# Reading a Nanobody Interface on a Substrate Binding Protein

A phenylalanine lies on a helical face of the target, with charged and polar neighbours around it: a greasy, aromatic patch that a binder can cover. The target is a nucleotidyltransferase substrate binding protein from Pseudomonadota, and the sequence shown may be only one domain of it. The binder is a nanobody. Both structures and binding outcomes here are computed from modelled complexes, not measured.

Target sequence: MDKIKTDNLRKAQNTFERFRQDMKTDRDQAGAVQAFEFCYELSWKLMKRVLESQGQETGSPKDTFRKAALEKLIDDPEIWFEFQKKRNLTTHTYEQEILKEIVSSFDDFSLEIQRRLERVEELMG

Starting nanobody: EVQLVESGGGLVQAGDSLRLSCTASGRIFHFYSMAWFRQAPGKEREFVSVIGLGDGRTDYADSVRGRFSISADSAKNTVYLQMNSLKPEDTAVYYCAVMFVPDGVLVTDEEFVRHWGQGTQVTVSS

Residues are numbered sequentially along each chain. The target's phenylalanine is F38. In the starting model, binder residues F100 and F112, both in CDR3, rest against it. Nearby, binder R114 pairs with target E37 and binder E111 with target R49, while CDR1 lies across target residues such as R27, A30 and Q34. The starting nanobody is the first incumbent, and each trial changes the incumbent of the moment.

## CDR1 and the tip of CDR3

Trial 1 is F29Y, in CDR1. The incumbent's F29 rests on target A30 and Q34. Is F29Y something I'd regret ordering, binding-wise?

Result: Not really; predicted binding is about unchanged, and the incumbent stays. Y29 keeps A30 but loses Q34. The two side chains are both aromatic and similar in size, which probably explains the small effect.

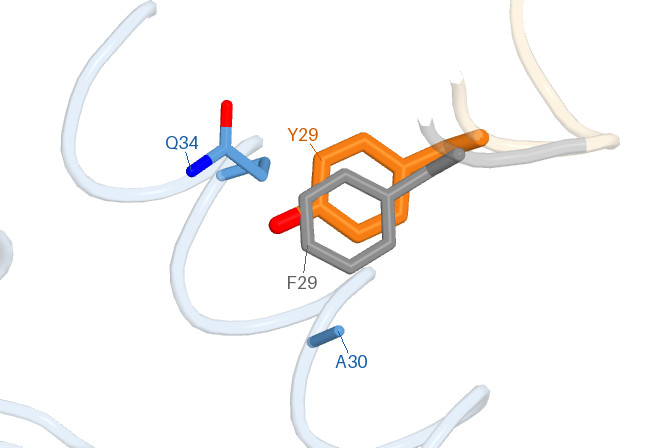
Close-up of F29Y, with the old side chain in gray, the new one in orange and target residues A30 and Q34 in blue. These views use one predicted model apiece and draw its polar contacts as dashes; the description keeps to bonds found in a majority of the models.

Trial 2 is D103E, in CDR3. D103 touches target N14, and its backbone hydrogen-bonds to T15. Judge the D103E variant: does binding to the target drop?

Result: No, it is predicted to hold about steady, so the incumbent stays. E103 keeps both contacts, and binder F100 also reaches target Q34. The negative charge is retained on a slightly longer side chain, a likely reason for so little change.

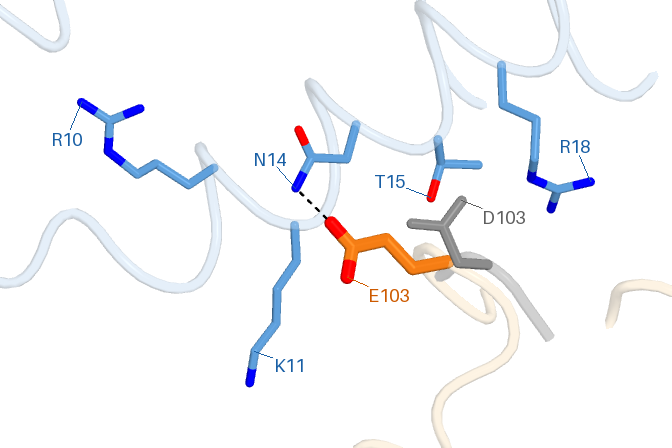
Close-up of D103E, with target residues R10, K11, N14, T15 and R18.

Trial 3 is Y32W, back in CDR1. Y32 packs against target Q34 and hydrogen-bonds to it. Is binding to the target worse or better with Y32W?

Result: Neither; the prediction is about the same, and the incumbent stays. W32 makes the same two contacts with Q34. Tryptophan is larger but still aromatic and able to hydrogen-bond, which fits the result.

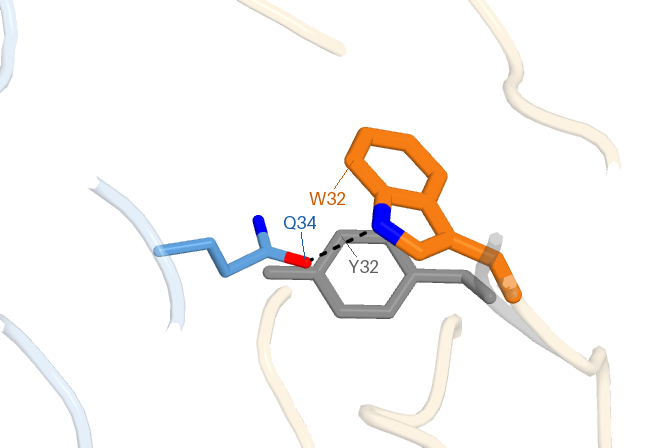
Close-up of Y32W, with target residue Q34.

## CDR3 across the F38 patch

Trial 4 is F112D. F112 lies late in CDR3, against target N8, K11 and F38. Does F112D compromise recognition of the target?

Result: Yes, recognition is predicted to be far worse, and F112 is kept. The model finds no reliable placement for this variant, so its new contacts cannot be read. Aspartate is small and charged, probably a poor substitute for an aromatic ring beside F38.

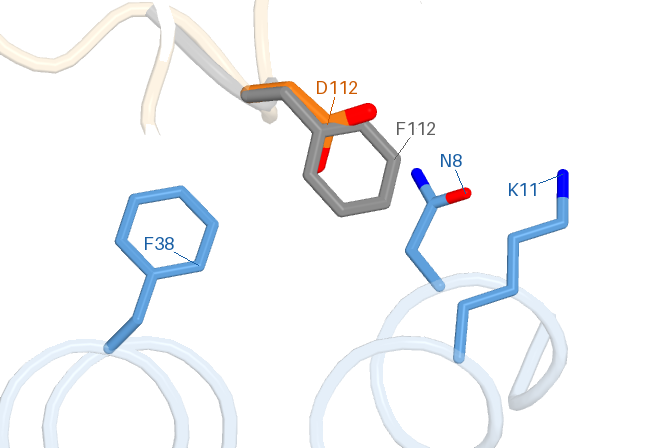
Close-up of F112D laid onto the earlier design's pose, with target residues N8, K11 and F38.

Trial 5 is F100N. F100 sits earlier in CDR3 and covers target A12, T15, A35 and F38. How is binding affected by F100N?

Result: Negatively; it is predicted to be worse, and F100 stays. Again no trustworthy pose emerges. Asparagine is polar and has no ring, so it likely gives up the nonpolar cover that F100 provides.

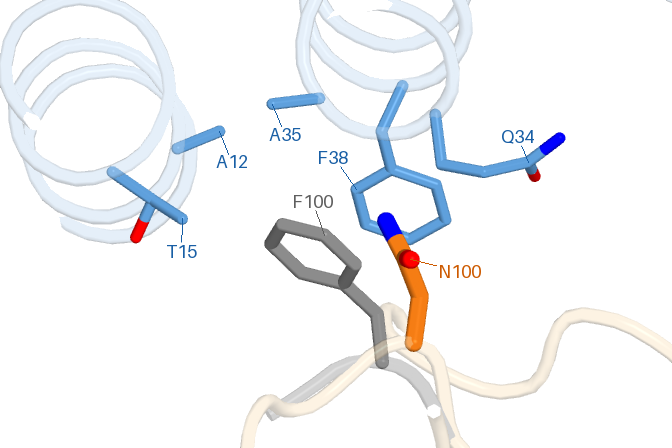
Close-up of F100N laid onto the earlier design's pose, with target residues A12, T15, Q34, A35 and F38.

Trial 6 is P102V, at the tip of CDR3. P102 rests on target K11. Is P102V something I'd regret ordering, binding-wise?

Result: No, it is predicted to improve binding, and P102V is carried forward in the new incumbent. V102 itself makes only light contact with K11, T15 and F38. Its neighbour V101 now packs on Q34 and makes a backbone hydrogen bond to it. In exchange, H30 leaves R27, Y32 loses its hydrogen bond to Q34, and F100 leaves T15. Valine stays nonpolar while removing proline's rigid ring, which may let the loop settle differently, though the mixed contacts don't prove it.

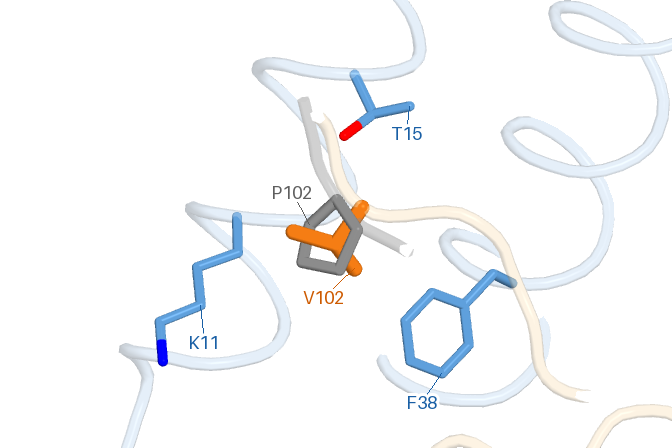
Close-up of P102V, with target residues K11, T15 and F38.

Trial 7 is V101G, right beside that change. In the incumbent, V101 packs on target F19 and Q34, and its backbone hydrogen-bonds to Q34. Judge the V101G variant: does binding to the target drop?

Result: Yes, it is predicted to drop, and V101 stays. G101 only grazes Q34 and F38, and the whole pose shifts. Binder F31 gains Q34, but F29 loses A30, and D103 loses both its backbone bond to T15 and its salt bridge with R18. Glycine has no side chain to pack and is very flexible, a plausible cause.

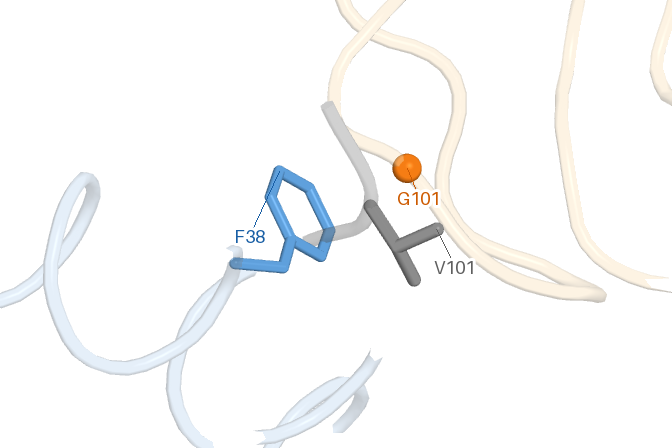
Close-up of V101G, with the old binder laid onto the new pose and target residue F38.

## R27 and the far end of CDR3

Trial 8 is F29Y again, now in the incumbent that carries V102. Here F29 touches target R27 and A30. Is binding to the target worse or better with F29Y?

Result: Neither; it is predicted to be about unchanged, and F29 remains. Y29 keeps R27 and A30 and adds D26. As before, one aromatic ring replaces another, and the extra contact brings no visible gain.

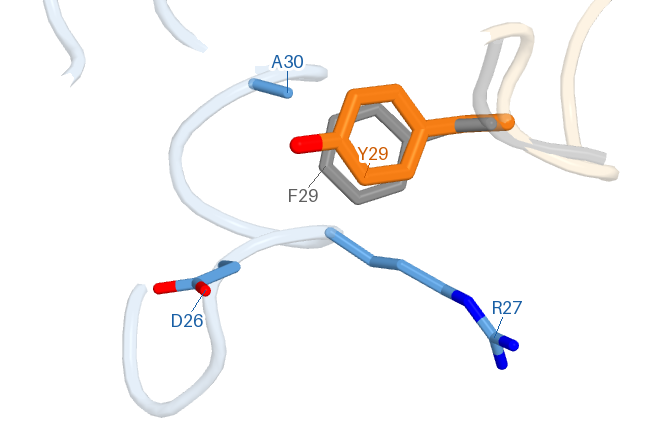
Close-up of F29Y in the later incumbent, with target residues D26, R27 and A30.

Trial 9 is E111V, near the end of CDR3. E111 hydrogen-bonds to target N8 and packs on L42. Does E111V compromise recognition of the target?

Result: Yes, the model expects far worse recognition, and E111 stays. No dependable pose is available to show what V111 touches. Valine has neither the charge nor the hydrogen-bonding ability of glutamate's side chain, which probably matters here.

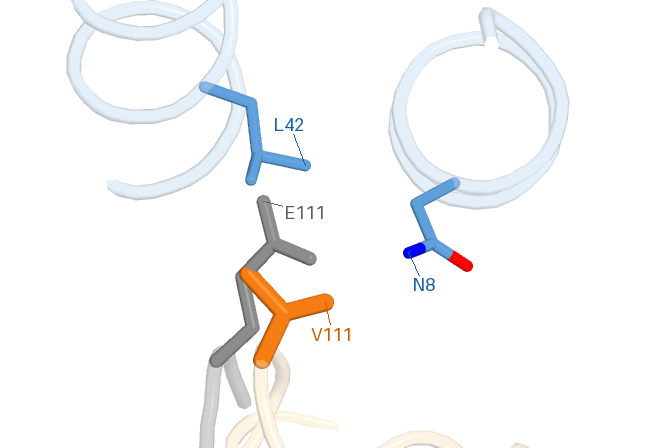
Close-up of E111V, with target residues N8 and L42.

Trial 10 is T108S. T108 is in CDR3 but has no steady contact with the target. How is binding affected by T108S?

Result: It isn't, really; the prediction is about the same, and T108 stays. S108 makes no steady contact either, although nearby D109 gains a hydrogen bond to N8 and E111 packs on N8. Both residues are small with a hydroxyl group, so a mild effect is unsurprising.

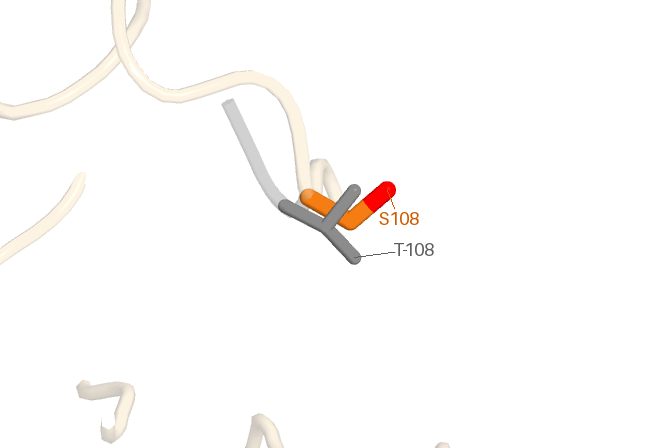
Close-up of T108S, where no target residue is close enough to be drawn.

Trial 11 is V102Q, at the position changed earlier. V102 lightly touches target K11, T15 and F38. Is V102Q something I'd regret ordering, binding-wise?

Result: Probably; binding is predicted to be far worse, and V102 is retained. The model offers no firm pose for Q102. Glutamine is longer and polar, so it likely suits this spot near F38 less well than a compact nonpolar side chain.

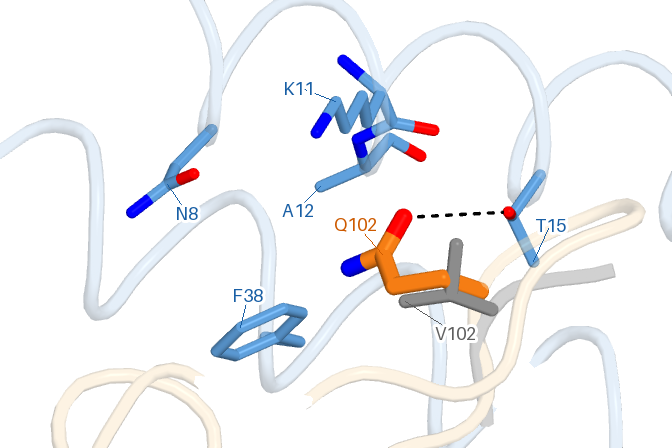
Close-up of V102Q, with target residues N8, K11, A12, T15 and F38.

## Q34, F38 and L42

Trial 12 is Y32T, in CDR1. Y32 packs on target Q34. Judge the Y32T variant: does binding to the target drop?

Result: No, it is predicted to hold about steady, and Y32 stays. T32 has no steady target contact, and neighbouring F31 loses A30 and G31. Threonine is much smaller, which explains the lost contact; that binding hardly moves suggests Y32 contributes little.

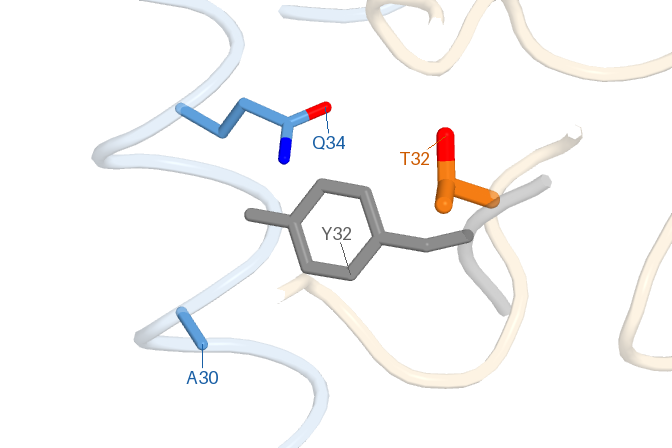
Close-up of Y32T, with target residues A30 and Q34.

Trial 13 is F100L, in CDR3. F100 now packs on target E37 and F38. Is binding to the target worse or better with F100L?

Result: Worse, and by a large margin in the prediction; F100 stays. The variant has no confidently modelled position. Leucine is nonpolar too, so greasiness alone seems not to be enough. The aromatic ring itself probably matters.

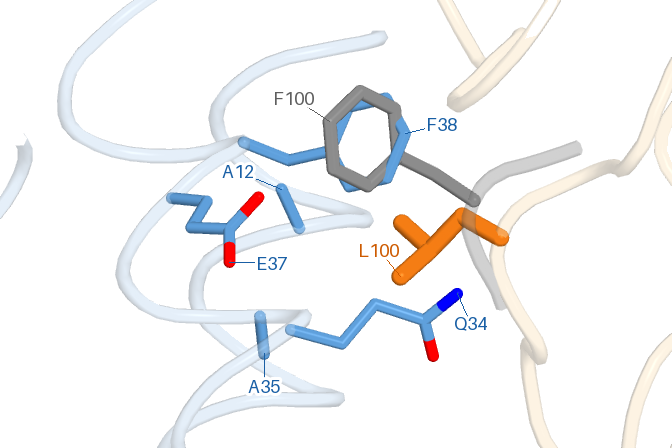
Close-up of F100L, with target residues A12, Q34, A35, E37 and F38.

Trial 14 is E111F. E111 still hydrogen-bonds to target N8 and packs on L42. Does E111F compromise recognition of the target?

Result: Yes, recognition is predicted to be worse, and E111 stays. F111 keeps L42 and picks up K45, but the hydrogen bond to N8 is gone. Added nonpolar surface apparently does not make up for glutamate's charge and polarity.

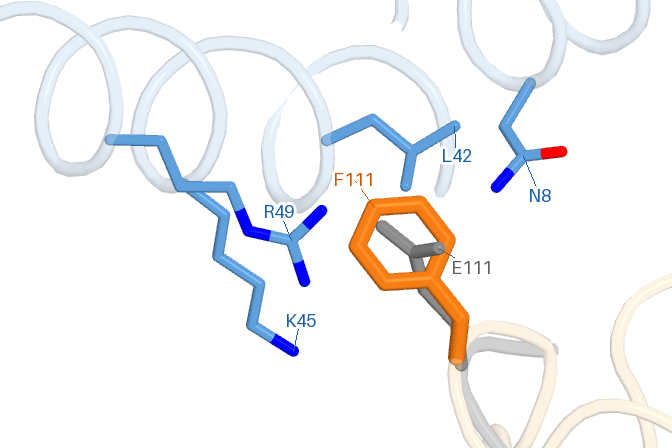
Close-up of E111F, with target residues N8, L42, K45 and R49.

## R27 and the K11 side

Trial 15 is H30D, in CDR1. In the incumbent, H30 has no steady target contact, though target R27 is nearby. How is binding affected by H30D?

Result: Positively; it is predicted to be far better, and H30D joins P102V in the new incumbent. D30 forms a salt bridge with R27. Elsewhere F31 packs on F19, D103 on T15 and R114 on Q34, while E111 loses its hydrogen bond to N8. A negative side chain facing a positive one is the likeliest reason.

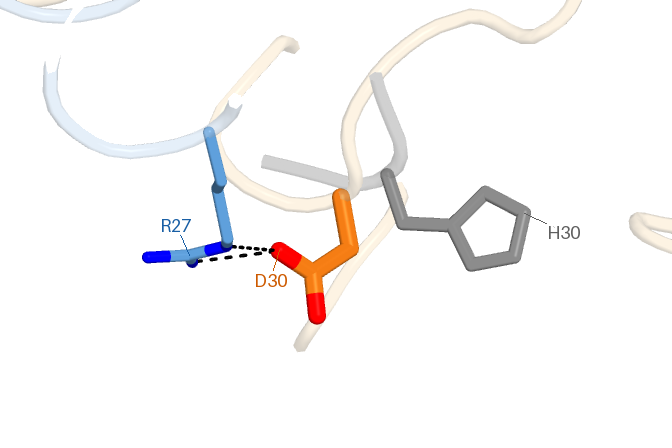
Close-up of H30D, with target residue R27.

Trial 16 is V105L, in the middle of CDR3. V105 has no steady target contact. Is V105L something I'd regret ordering, binding-wise?

Result: Not really; predicted binding is about unchanged, and V105 stays. L105 is larger and reaches K11, but a nonpolar side chain probably gains little from a charged lysine.

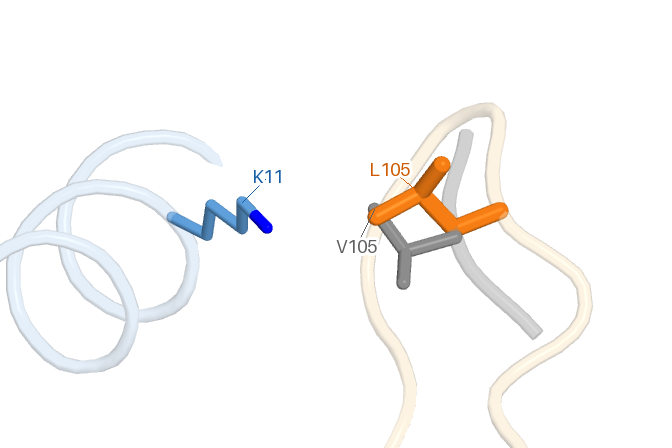
Close-up of V105L, with target residue K11.

Trial 17 is V107Q, two positions along. V107 also has no steady target contact. Judge the V107Q variant: does binding to the target drop?

Result: Yes, it is predicted to drop sharply, and V107 stays. Q107 touches nothing steadily, and the only listed loss is D103's packing on T15. That seems too little to explain so large a fall, so the cause stays open.

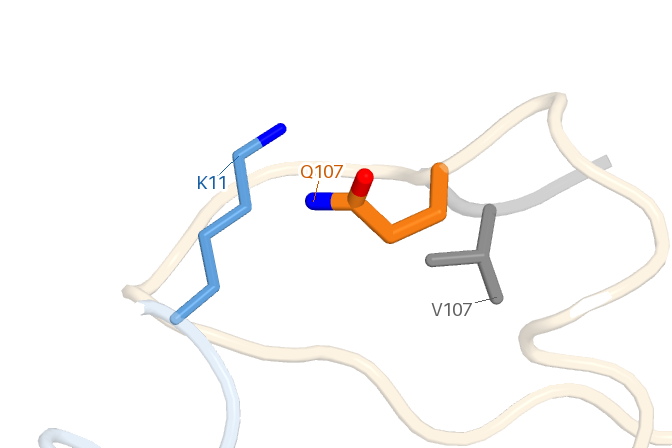
Close-up of V107Q, with target residue K11.

Trial 18 is F31M, in CDR1. F31 packs on target F19, R27, A30 and G31. Is binding to the target worse or better with F31M?

Result: Neither; it is predicted to be about the same, and F31 stays. M31 keeps all four contacts. V101 gains F19 and E111 regains N8, while D103 loses T15. Methionine is also large and nonpolar, which likely lets it fill the same space.

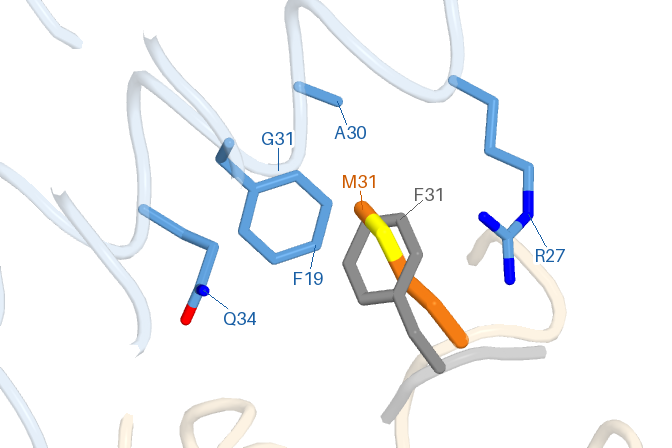
Close-up of F31M, with target residues F19, R27, A30, G31 and Q34.

## The finished interface

The overall best is the starting nanobody with H30D/P102V, predicted to bind far better than the start. Its modelled interface carries only moderate confidence.

Final nanobody: EVQLVESGGGLVQAGDSLRLSCTASGRIFDFYSMAWFRQAPGKEREFVSVIGLGDGRTDYADSVRGRFSISADSAKNTVYLQMNSLKPEDTAVYYCAVMFVVDGVLVTDEEFVRHWGQGTQVTVSS

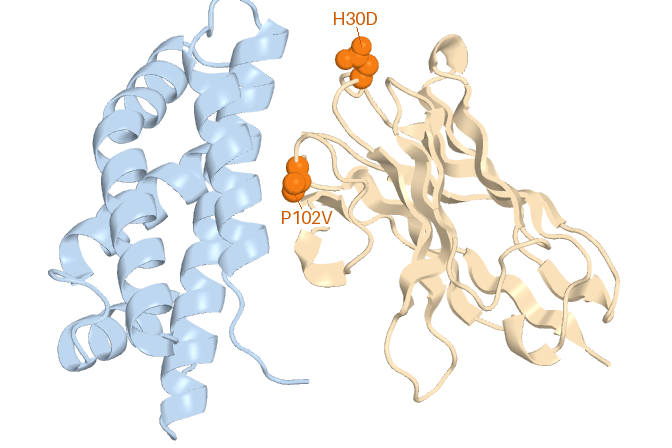
The whole final complex, with the target in pale blue, the binder in pale orange and the side chains that differ from the start as orange spheres.

## What this target wants from a binder

The predictions favor an aromatic side chain at binder position 100, over target E37 and F38: both asparagine and leucine lose there. Position 112, also against F38, favors phenylalanine over aspartate, though no other nonpolar residue is tested. Position 111 favors glutamate, which faces R49 in the final model; valine and phenylalanine both fall short.

At the tip of CDR3, position 102 favors compact, nonpolar valine over proline and, by a wider margin, over glutamine. Position 101 favors valine over glycine, beside Q34. In CDR1, a negative side chain at position 30 suits R27, and this is the largest predicted gain.

Other places are forgiving. Positions 29, 31 and 32 tolerate the substitutions tried, as do 103, 105 and 108, so a contact there is no promise of better binding. What to avoid is polarity or charge against the F38 patch, loss of the acid at 111, and glycine at 101. Position 107 adds a caution: glutamine is predicted to do serious harm there even though valine touches nothing steadily, so a residue without contacts is not automatically free to change.